# Nanobody mutations against a Kaiserbacteria DUF5659 protein

The nanobody covers a mostly helical surface of a DUF5659 domain-containing protein from Candidatus Kaiserbacteria, where aromatic and aliphatic side chains lie among charged ones. All structures and binding changes described here are computational predictions, and none has been confirmed by measurement.

Target sequence: MGRRDKDTDMTDKTNGNHDIFRTSDLPLAAYLDIAGVPLYQVVHEGNGHGVFEFVDEPGREELVKGWYSGQDPIPSAQAFWQQVRLMKRRLEVEIANTKRT

Starting nanobody: QVQLVESGGGLVQAGGSLRLSCAASGSLFGVIAMGWYRQAPGKQRELVAAIFSYGHTIYADSVKGRFTLSRDNAKNTVYLQMNSLKPEDTAVYYCNVDKLPDYWGQGTQVTVSS

Structure prediction before any mutation:
């Protein structure tokens, strides 16, 4: 029975010099998440308005351009739909947290 | 609160066509997507097609190339044009407005005879 590798949590909590891409377009956010762009956080800015913040990596700009031009295919409708539902749940949590404050 | 009025279902021969309509009214702020789902007896409800902000659409693999989803923004109505219908398309079709929370139509029966 081997030991698992040390599972280092995110020990660097600083929002230092990494680039952030922000969008309030929930279907786009689901598209970026399934395409592998790292989701940094979901922010609720009031009145049900959510902003999805991604760690900006090479290729993100082309994904966004493809999404709005309608040229990039969605490889699995079911996977994408499930991702849309996941992003929606993330926003619901942030909305609930904000209303409690 | 959103009210959905579905129409266009019925009985059709295989190879035929139907056009489903779903008119949405009420509070439409914050709509993520509008679309159609279907449920055959004994099966789980499955996505058929959805149209998102800026007009992007997705289709289940089983209907791609045969079904076309469109939206009339002035009427807040989505249309599902179903061509080349097959018996396996037989189901109750439900309109959905995806927002917080979701809203669903009452369902319309589509029956495709061989």
């Amino acid at each position: 029975m081997g030991r698992r590798d040390k599972d280092t949590d995110m020990t660097d909590k600083t929002n230092g010099n990494h680039d952030i891409f922000r969008t309030s377009d929930l279907p786009l956010a689901a598209y970026l998440d399934i395409a592998g762009v790292p989701l940094y956080q979901v922010v609720h800015e009031g009145n049900g308005h959510g902003v999805f913040e991604f760690v900006d990596e090479p290729g993100r700009e082309e994904l966004v351009k493809g999404w709005y031009s309608g040229q990039d295919p969605i490889p699995s409708a079911q996977a994408f739909w499930q991702q849309v539902r996941l992003m929606k749940r993330r926003l619901e949590v942030e909305i609930a947290n904000t209303k409690r404050t | 609160q959103v009210q959905l009025v579905e129409s266009g279902g019925g009985l059709v021969q295989a190879g035929g066509s139907l056009r489903l309509s779903c008119a949405a009214s009420g509070s439409l702020f914050g709509v993520i997507a509008m679309g159609w789902y279907r449920q055959a007896p004994g099966k789980q409800r499955e996505l058929v097609a959805a149209i998102f902000s800026y007009g992007h659409t997705i289709y289940a693999d089983s209907v791609k190339g045969r079904f076309t989803l469109s939206r009339d923004n002035a009427k807040n109505t989505v249309y599902l044009q179903m061509n080349s219908l097959k018996p396996e398309d037989t189901a109750v079709y439900y309109c959905n407005v995806d927002k917080l929370p979701d809203y669903w139509g009452q369902g319309t029966q589509v029956t495709v005879s061989s």

Numbering runs sequentially along each chain and follows no antibody scheme. At the start, the nanobody's CDR1 lies against target Leu26, Pro27 and Lys88, CDR2 spans a patch including Trp67 and Phe80, and CDR3 meets Lys88, Leu91 and Glu92. Framework residues Tyr37 and Leu47 rest on target Trp81.

Mutations are always in the nanobody, and the partners they touch belong to the target. Each mutant is built on and compared with the baseline, the best design up to that point.

## His56→Thr/Leu100→Phe

His56 in CDR2 lies against target Trp67 and hydrogen-bonds to its backbone, while Leu100 in CDR3 rests on Lys88, Leu91 and Glu92. The mutant is a far poorer predicted binder, with no reliable pose. Threonine may be too short to reach the backbone, or phenylalanine too bulky for its site.

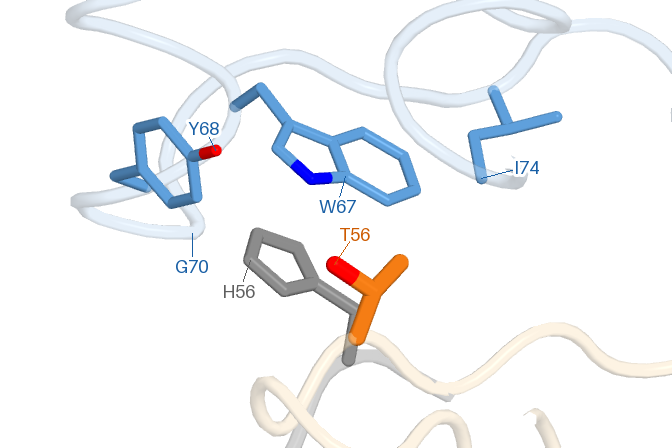
His56→Thr is overlaid on the baseline pose near target Trp67 and Tyr68, with the old side chain gray, the new one orange and target residues blue. The close-ups each come from a single predicted structure, whose polar contacts are dashed; the text goes by what most predictions agree on, which may be fewer bonds.

## Tyr54→Lys/Asp98→Glu

Tyr54 in CDR2 contacts target Asp25 and Tyr68, and Asp98 in CDR3 forms a salt bridge with Lys88. The modelled interaction gets much stronger, and this mutant becomes the baseline. Lys54 only grazes Asp25, but Glu98 pairs with both Arg85 and Lys88 and lies against Trp81. Glutamate's extra methylene probably brings both positive charges within reach, although neither mutation is tested alone.

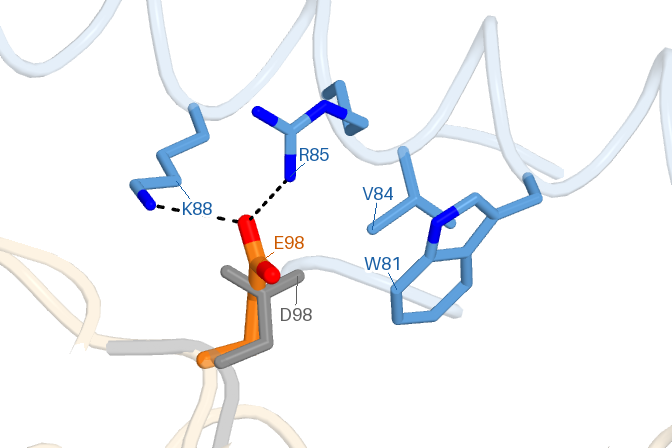
Asp98→Glu is shown with target Trp81, Arg85 and Lys88.

## Phe29→Leu/Phe52→Leu/Tyr59→Phe

Phe29 in CDR1 and Tyr59 in CDR2 just brush target Asn47 and Ala77, respectively, whereas Phe52 in CDR2 sits among Pro27, Phe80, Trp81 and Val84. The set is predicted to be very harmful and yields no dependable complex. Phe52 is the likeliest loss, since leucine offers less surface to this hydrophobic cluster.

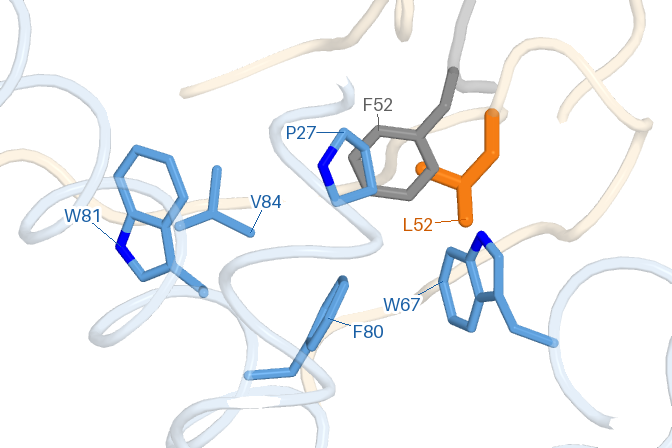
Phe52→Leu is shown among target Pro27, Phe80, Trp81 and Val84.

## Ala33→Asn/Asn96→Ile

Ala33 in CDR1 rests on target Trp81, which Asn96 in CDR3 scarcely reaches. This mutant is less likely to bind, by the model. Asn33 still meets the ring, but Ile96 finds no steady partner and Glu98 loses its Trp81 contact, while Lys54 gains one with Tyr68. A larger polar residue at 33 or a beta-branched one at 96 may disturb the fit around the tryptophan.

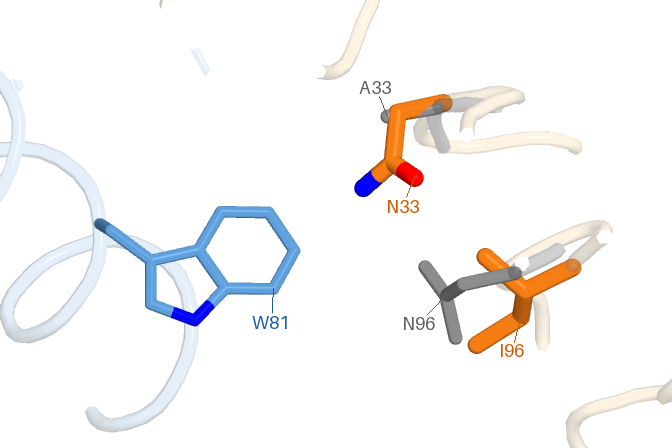
Ala33→Asn and Asn96→Ile are shown beside target Trp81.

## Phe29→Trp/Ile58→Lys

Phe29 lies at the fringe of target Asn47, and Ile58 in CDR2 presses against Phe80 and Trp81. The modelled interaction gets much weaker, leaving the pose uncertain. Putting a charge against those aromatic rings is a plausible cause, though the bulkier Trp29 may contribute.

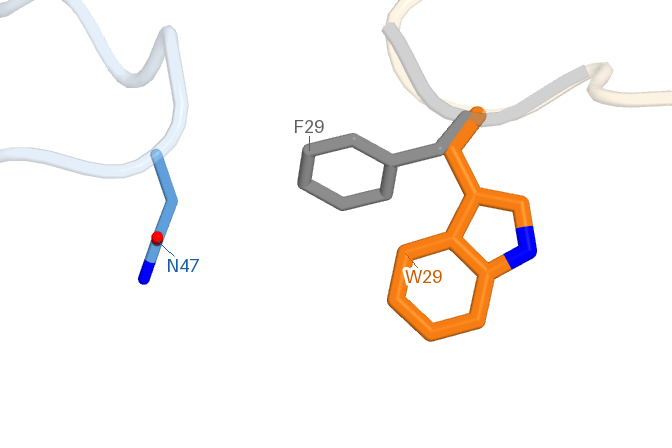
Phe29→Trp is overlaid on the baseline pose near target Asn47.

## Glu98→Gln/Leu100→Ser

Glu98 bridges target Arg85 and Lys88, while Leu100 covers Lys88, Leu91 and Glu92. The result is a much poorer predicted binder that cannot be placed with confidence. Glutamine removes the charge needed for salt bridges and serine removes most of a nonpolar side chain, so CDR3 probably loses both kinds of grip.

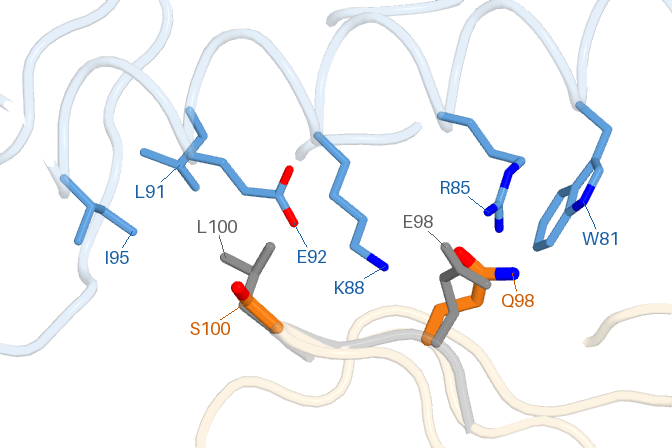
Glu98→Gln and Leu100→Ser are overlaid on the baseline pose near target Arg85, Lys88, Leu91 and Glu92.

## Phe29→Ser/His56→Arg/Leu100→Ile

Phe29 skims target Asn47, His56 now only rests on Trp67, and Leu100 meets Lys88, Leu91 and Glu92. The combination is predicted to be helpful and becomes the baseline.

Arg56 hydrogen-bonds to the backbones of Trp67 and Asp72 and lies along Trp67, Gly70 and Ile74. Ile100 keeps leucine's partners, and Ser29 has no steady contact. Nanobody Phe52 and Lys54 also gain contacts with Trp67 and Tyr68, respectively. Arginine's reach and hydrogen-bond donors suit a loop with exposed backbone carbonyls, making it a likely but unproven source of the gain.

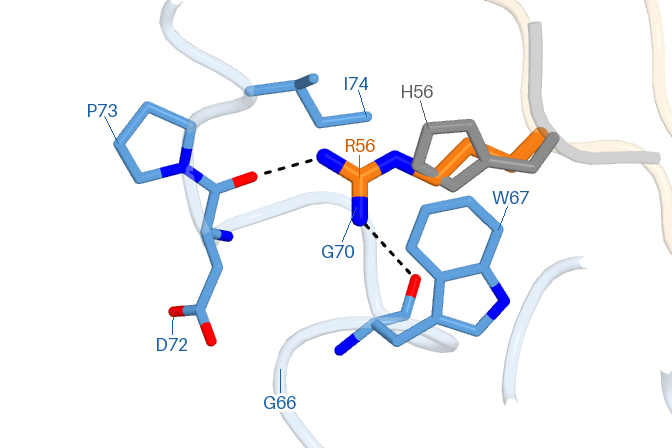
His56→Arg is shown with target Trp67, Gly70, Asp72 and Ile74.

## Phe52→Tyr/Tyr59→Asn/Glu98→Gln

Phe52 is surrounded by target Pro27, Trp67, Phe80, Trp81 and Val84, Tyr59 grazes Ala77, and Glu98 pairs with Arg85 and Lys88. By the model, this mutant is far less likely to bind, and no trustworthy pose emerges. Neutralizing position 98 is again suspect, as is adding a hydroxyl to the nonpolar site around 52.

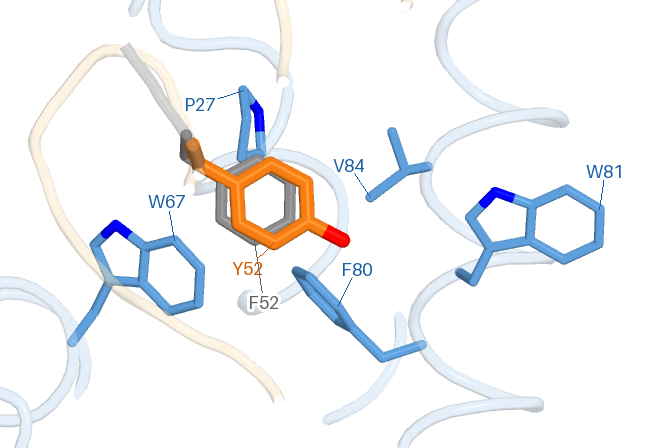
Phe52→Tyr is shown among target Pro27, Trp67, Phe80, Trp81 and Val84.

## Tyr59→Ser/Glu98→Lys

Tyr59 has only marginal contact with target Ala77, while Glu98 touches Trp81 and bridges Arg85 and Lys88. The pair is predicted to be strongly harmful, with no credible binding mode. Lysine at 98 would face positive charges, so repulsion is the simplest explanation.

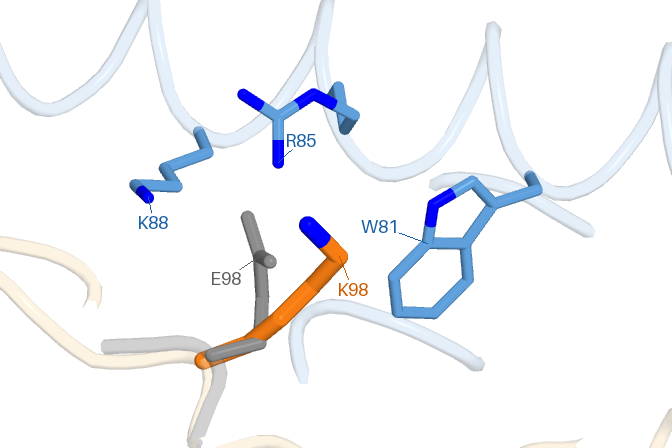
Glu98→Lys is overlaid on the baseline pose near target Trp81, Arg85 and Lys88.

## Ile32→Lys/Lys54→Arg/Arg56→Leu

Ile32 in CDR1 contacts target Leu26, Pro27 and Lys88, Lys54 rests on Tyr68, and Arg56 bonds to the Trp67 and Asp72 backbones. The modelled interaction becomes far weaker and the pose unreliable. Leucine's side chain cannot make those hydrogen bonds, and Lys32 would put a charge on a nonpolar patch beside Lys88. Either could obscure the effect of Arg54.

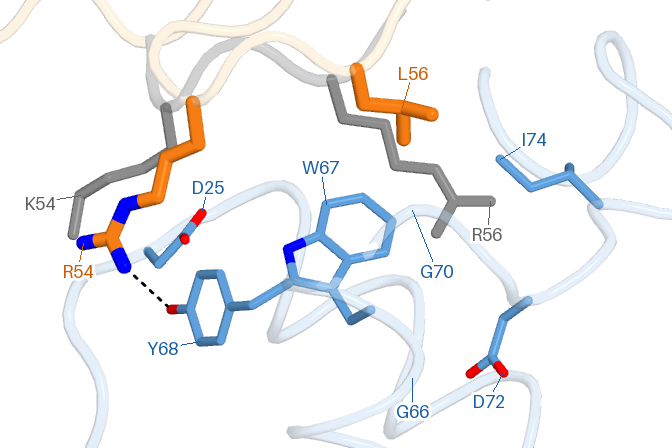
Arg56→Leu and Lys54→Arg are shown with target Asp25, Trp67, Tyr68 and Asp72.

## Ile32→Val/Arg56→Tyr/Ile100→Val

Ile32 and Ile100 both touch target Lys88, with the former also on Leu26 and Pro27 and the latter on Leu91 and Glu92. Arg56 lies along the loop following Trp67. This is a far poorer predicted binder without a settled pose. The shorter valines may leave gaps, and tyrosine is unlikely to reproduce arginine's hydrogen bonds.

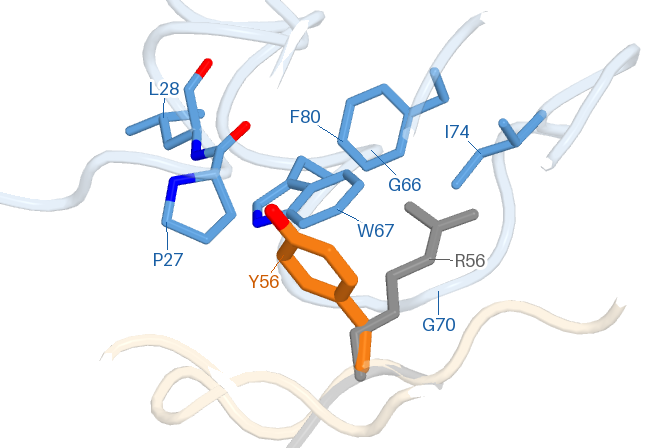
Arg56→Tyr is overlaid on the baseline pose near target Trp67, Gly70 and Ile74.

## Tyr59→Thr/Asn96→Leu

Tyr59 and Asn96 make only glancing contact with target Ala77 and Trp81, respectively. The mutant is more likely to bind, by the model, and takes over as the baseline. Thr59 remains peripheral, while Leu96 now packs against Trp81, which plausibly explains the gain. Leucine branches farther from the backbone than isoleucine and may fit the ring better, but the earlier Ile96 came with Asn33, which clouds the comparison.

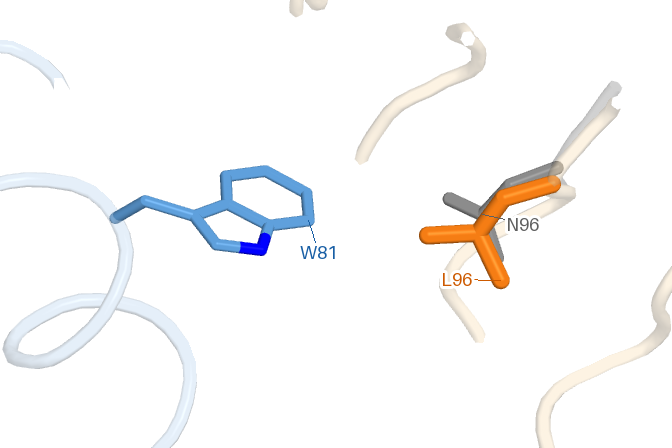
Asn96→Leu is shown beside target Trp81.

## Lys54→Phe/Asp102→Leu

Lys54 lies on target Tyr68, and Asp102 in CDR3 forms salt bridges with Arg85 and Lys88. These mutations are predicted to be very harmful and give no convincing complex. Since the starting design docks with an aromatic residue at 54, loss of the acid at 102 seems the likelier cause.

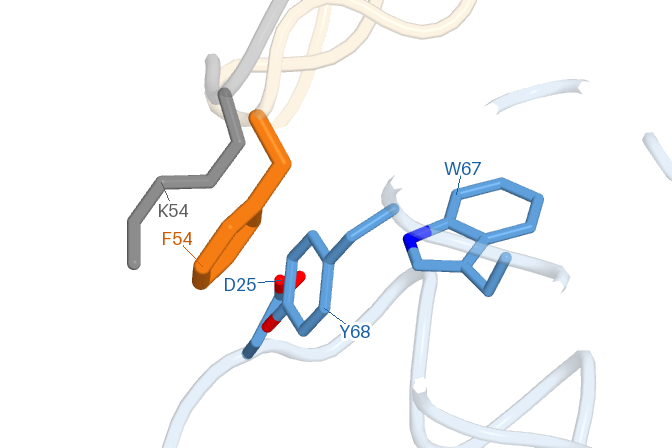
Lys54→Phe is overlaid on the baseline pose near target Asp25, Trp67 and Tyr68.

## Arg56→Lys/Glu98→Ala

Arg56 bonds to the backbone of target Trp67 and Asp72, while Glu98 engages Trp81, Arg85 and Lys88. The modelled interaction weakens sharply, and placement becomes doubtful. Alanine cannot form salt bridges, and lysine keeps arginine's charge but lacks its broad hydrogen-bonding group. Either loss might account for the result.

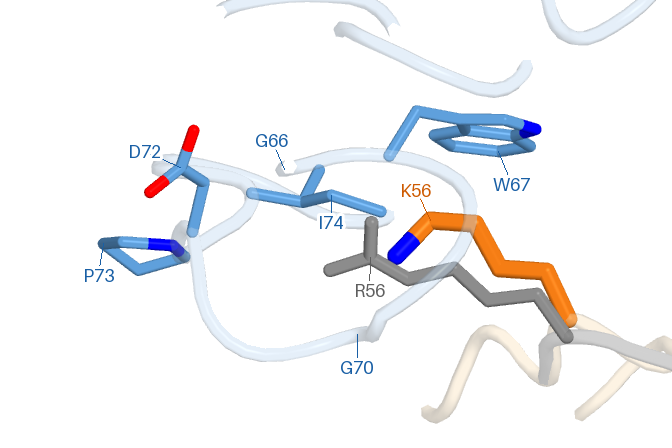
Arg56→Lys is overlaid on the baseline pose near target Trp67, Gly70, Asp72 and Ile74.

## Lys99→Glu/Ile100→Phe

Lys99 in CDR3 makes a backbone hydrogen bond to target Lys88, and Ile100 sits against Lys88, Leu91, Glu92 and Ile95. The mutant is much less likely to bind, by the model. Its pose shifts, and neither new residue holds a steady contact. This second setback involving Phe100 suggests that the ring fits poorly, though the charge reversal at 99 could also matter.

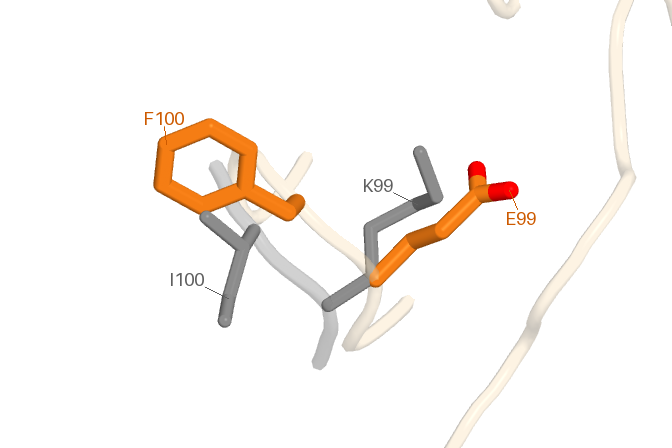
Ile100→Phe and Lys99→Glu are shown with the old binder overlaid on the new pose, with no target residue near enough to draw.

## Phe52→Thr/Lys54→Leu/Lys99→Arg

Phe52 sits in the target's aromatic cluster, Lys54 touches Tyr68, and Lys99 bonds through its backbone to Lys88. The mutant is a poorer predicted binder. Thr52 retains only Pro27, Leu54 meets Asp25 and Tyr68, and Arg99 preserves the backbone bond. Nanobody Leu47 gains a backbone hydrogen bond to Gln78, but Leu96 and Glu98 lose their packing on Trp81. Removing the ring at 52 probably loosens the hydrophobic center.

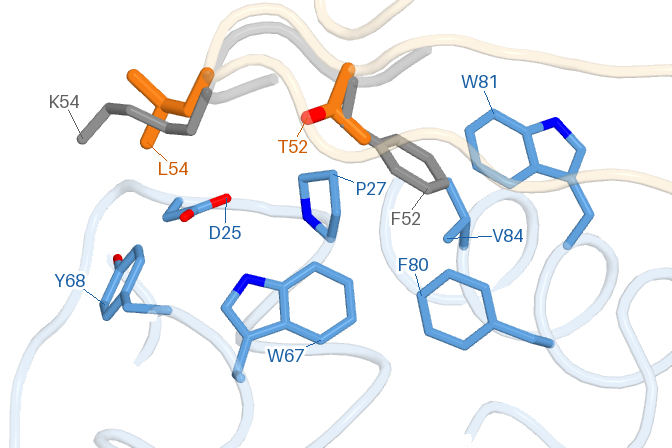
Phe52→Thr and Lys54→Leu are shown with target Asp25, Pro27, Tyr68, Phe80 and Trp81.

## Lys54→Glu/Ile58→Val

Lys54 rests against target Tyr68, and Ile58 against Phe80 and Trp81. The pair is predicted to be highly harmful, leaving no well-defined pose. Glutamate may be repelled by nearby target Asp25, while valine offers the rings less surface.

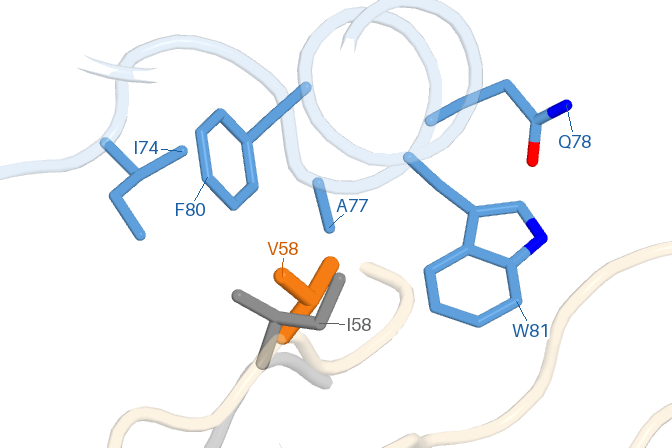
Ile58→Val is overlaid on the baseline pose near target Ala77, Phe80 and Trp81.

## The resulting design

The best design carries Phe29→Ser/Tyr54→Lys/His56→Arg/Tyr59→Thr/Asn96→Leu/Asp98→Glu/Leu100→Ile. It is a far better predicted binder than the starting nanobody, and its interface is modelled with confidence.

Final nanobody: QVQLVESGGGLVQAGGSLRLSCAASGSLSGVIAMGWYRQAPGKQRELVAAIFSKGRTITADSVKGRFTLSRDNAKNTVYLQMNSLKPEDTAVYYCLVEKIPDYWGQGTQVTVSS

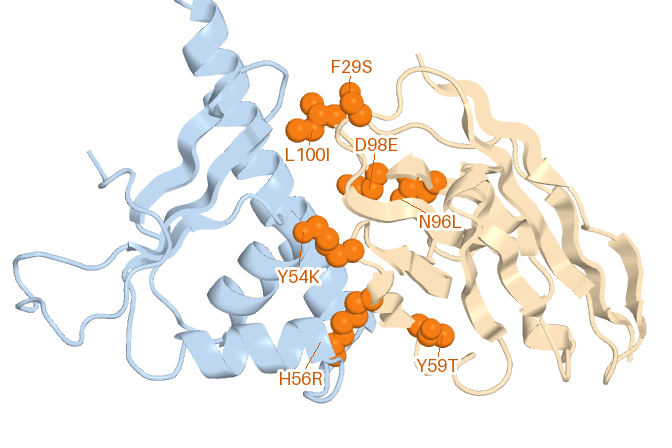
The final complex shows the target in pale blue and the nanobody in pale orange, with side chains that differ from the start as orange spheres.

## What the target wants from a binder

The predictions favor close, largely nonpolar packing around target Trp81 and Phe80. Nanobody Phe52 and Ile58 meet both rings, while Ala33, Leu47, Ala50 and Leu96 surround Trp81 along with Tyr37, which also hydrogen-bonds to it. On the flanks, medium-sized aliphatic side chains suit position 32, against target Leu26 and Pro27, and position 100, against Leu91 and Ile95.

The favored polar contacts come from acids at nanobody positions 98 and 102, preferably glutamate at 98, facing target Arg85 and Lys88. Arginine at 56 reaches the backbone of target Trp67 and Asp72. Lysine is accommodated at 54, and peripheral positions 29 and 59 accept small polar residues.

The predictions argue against neutralizing or reversing either acid, replacing Phe52 or Arg56, shortening or charging the isoleucines at 32 and 58, and putting an acid at 54 or a ring or small residue at 100. Because every mutant combines mutations, these preferences for individual positions remain inferences.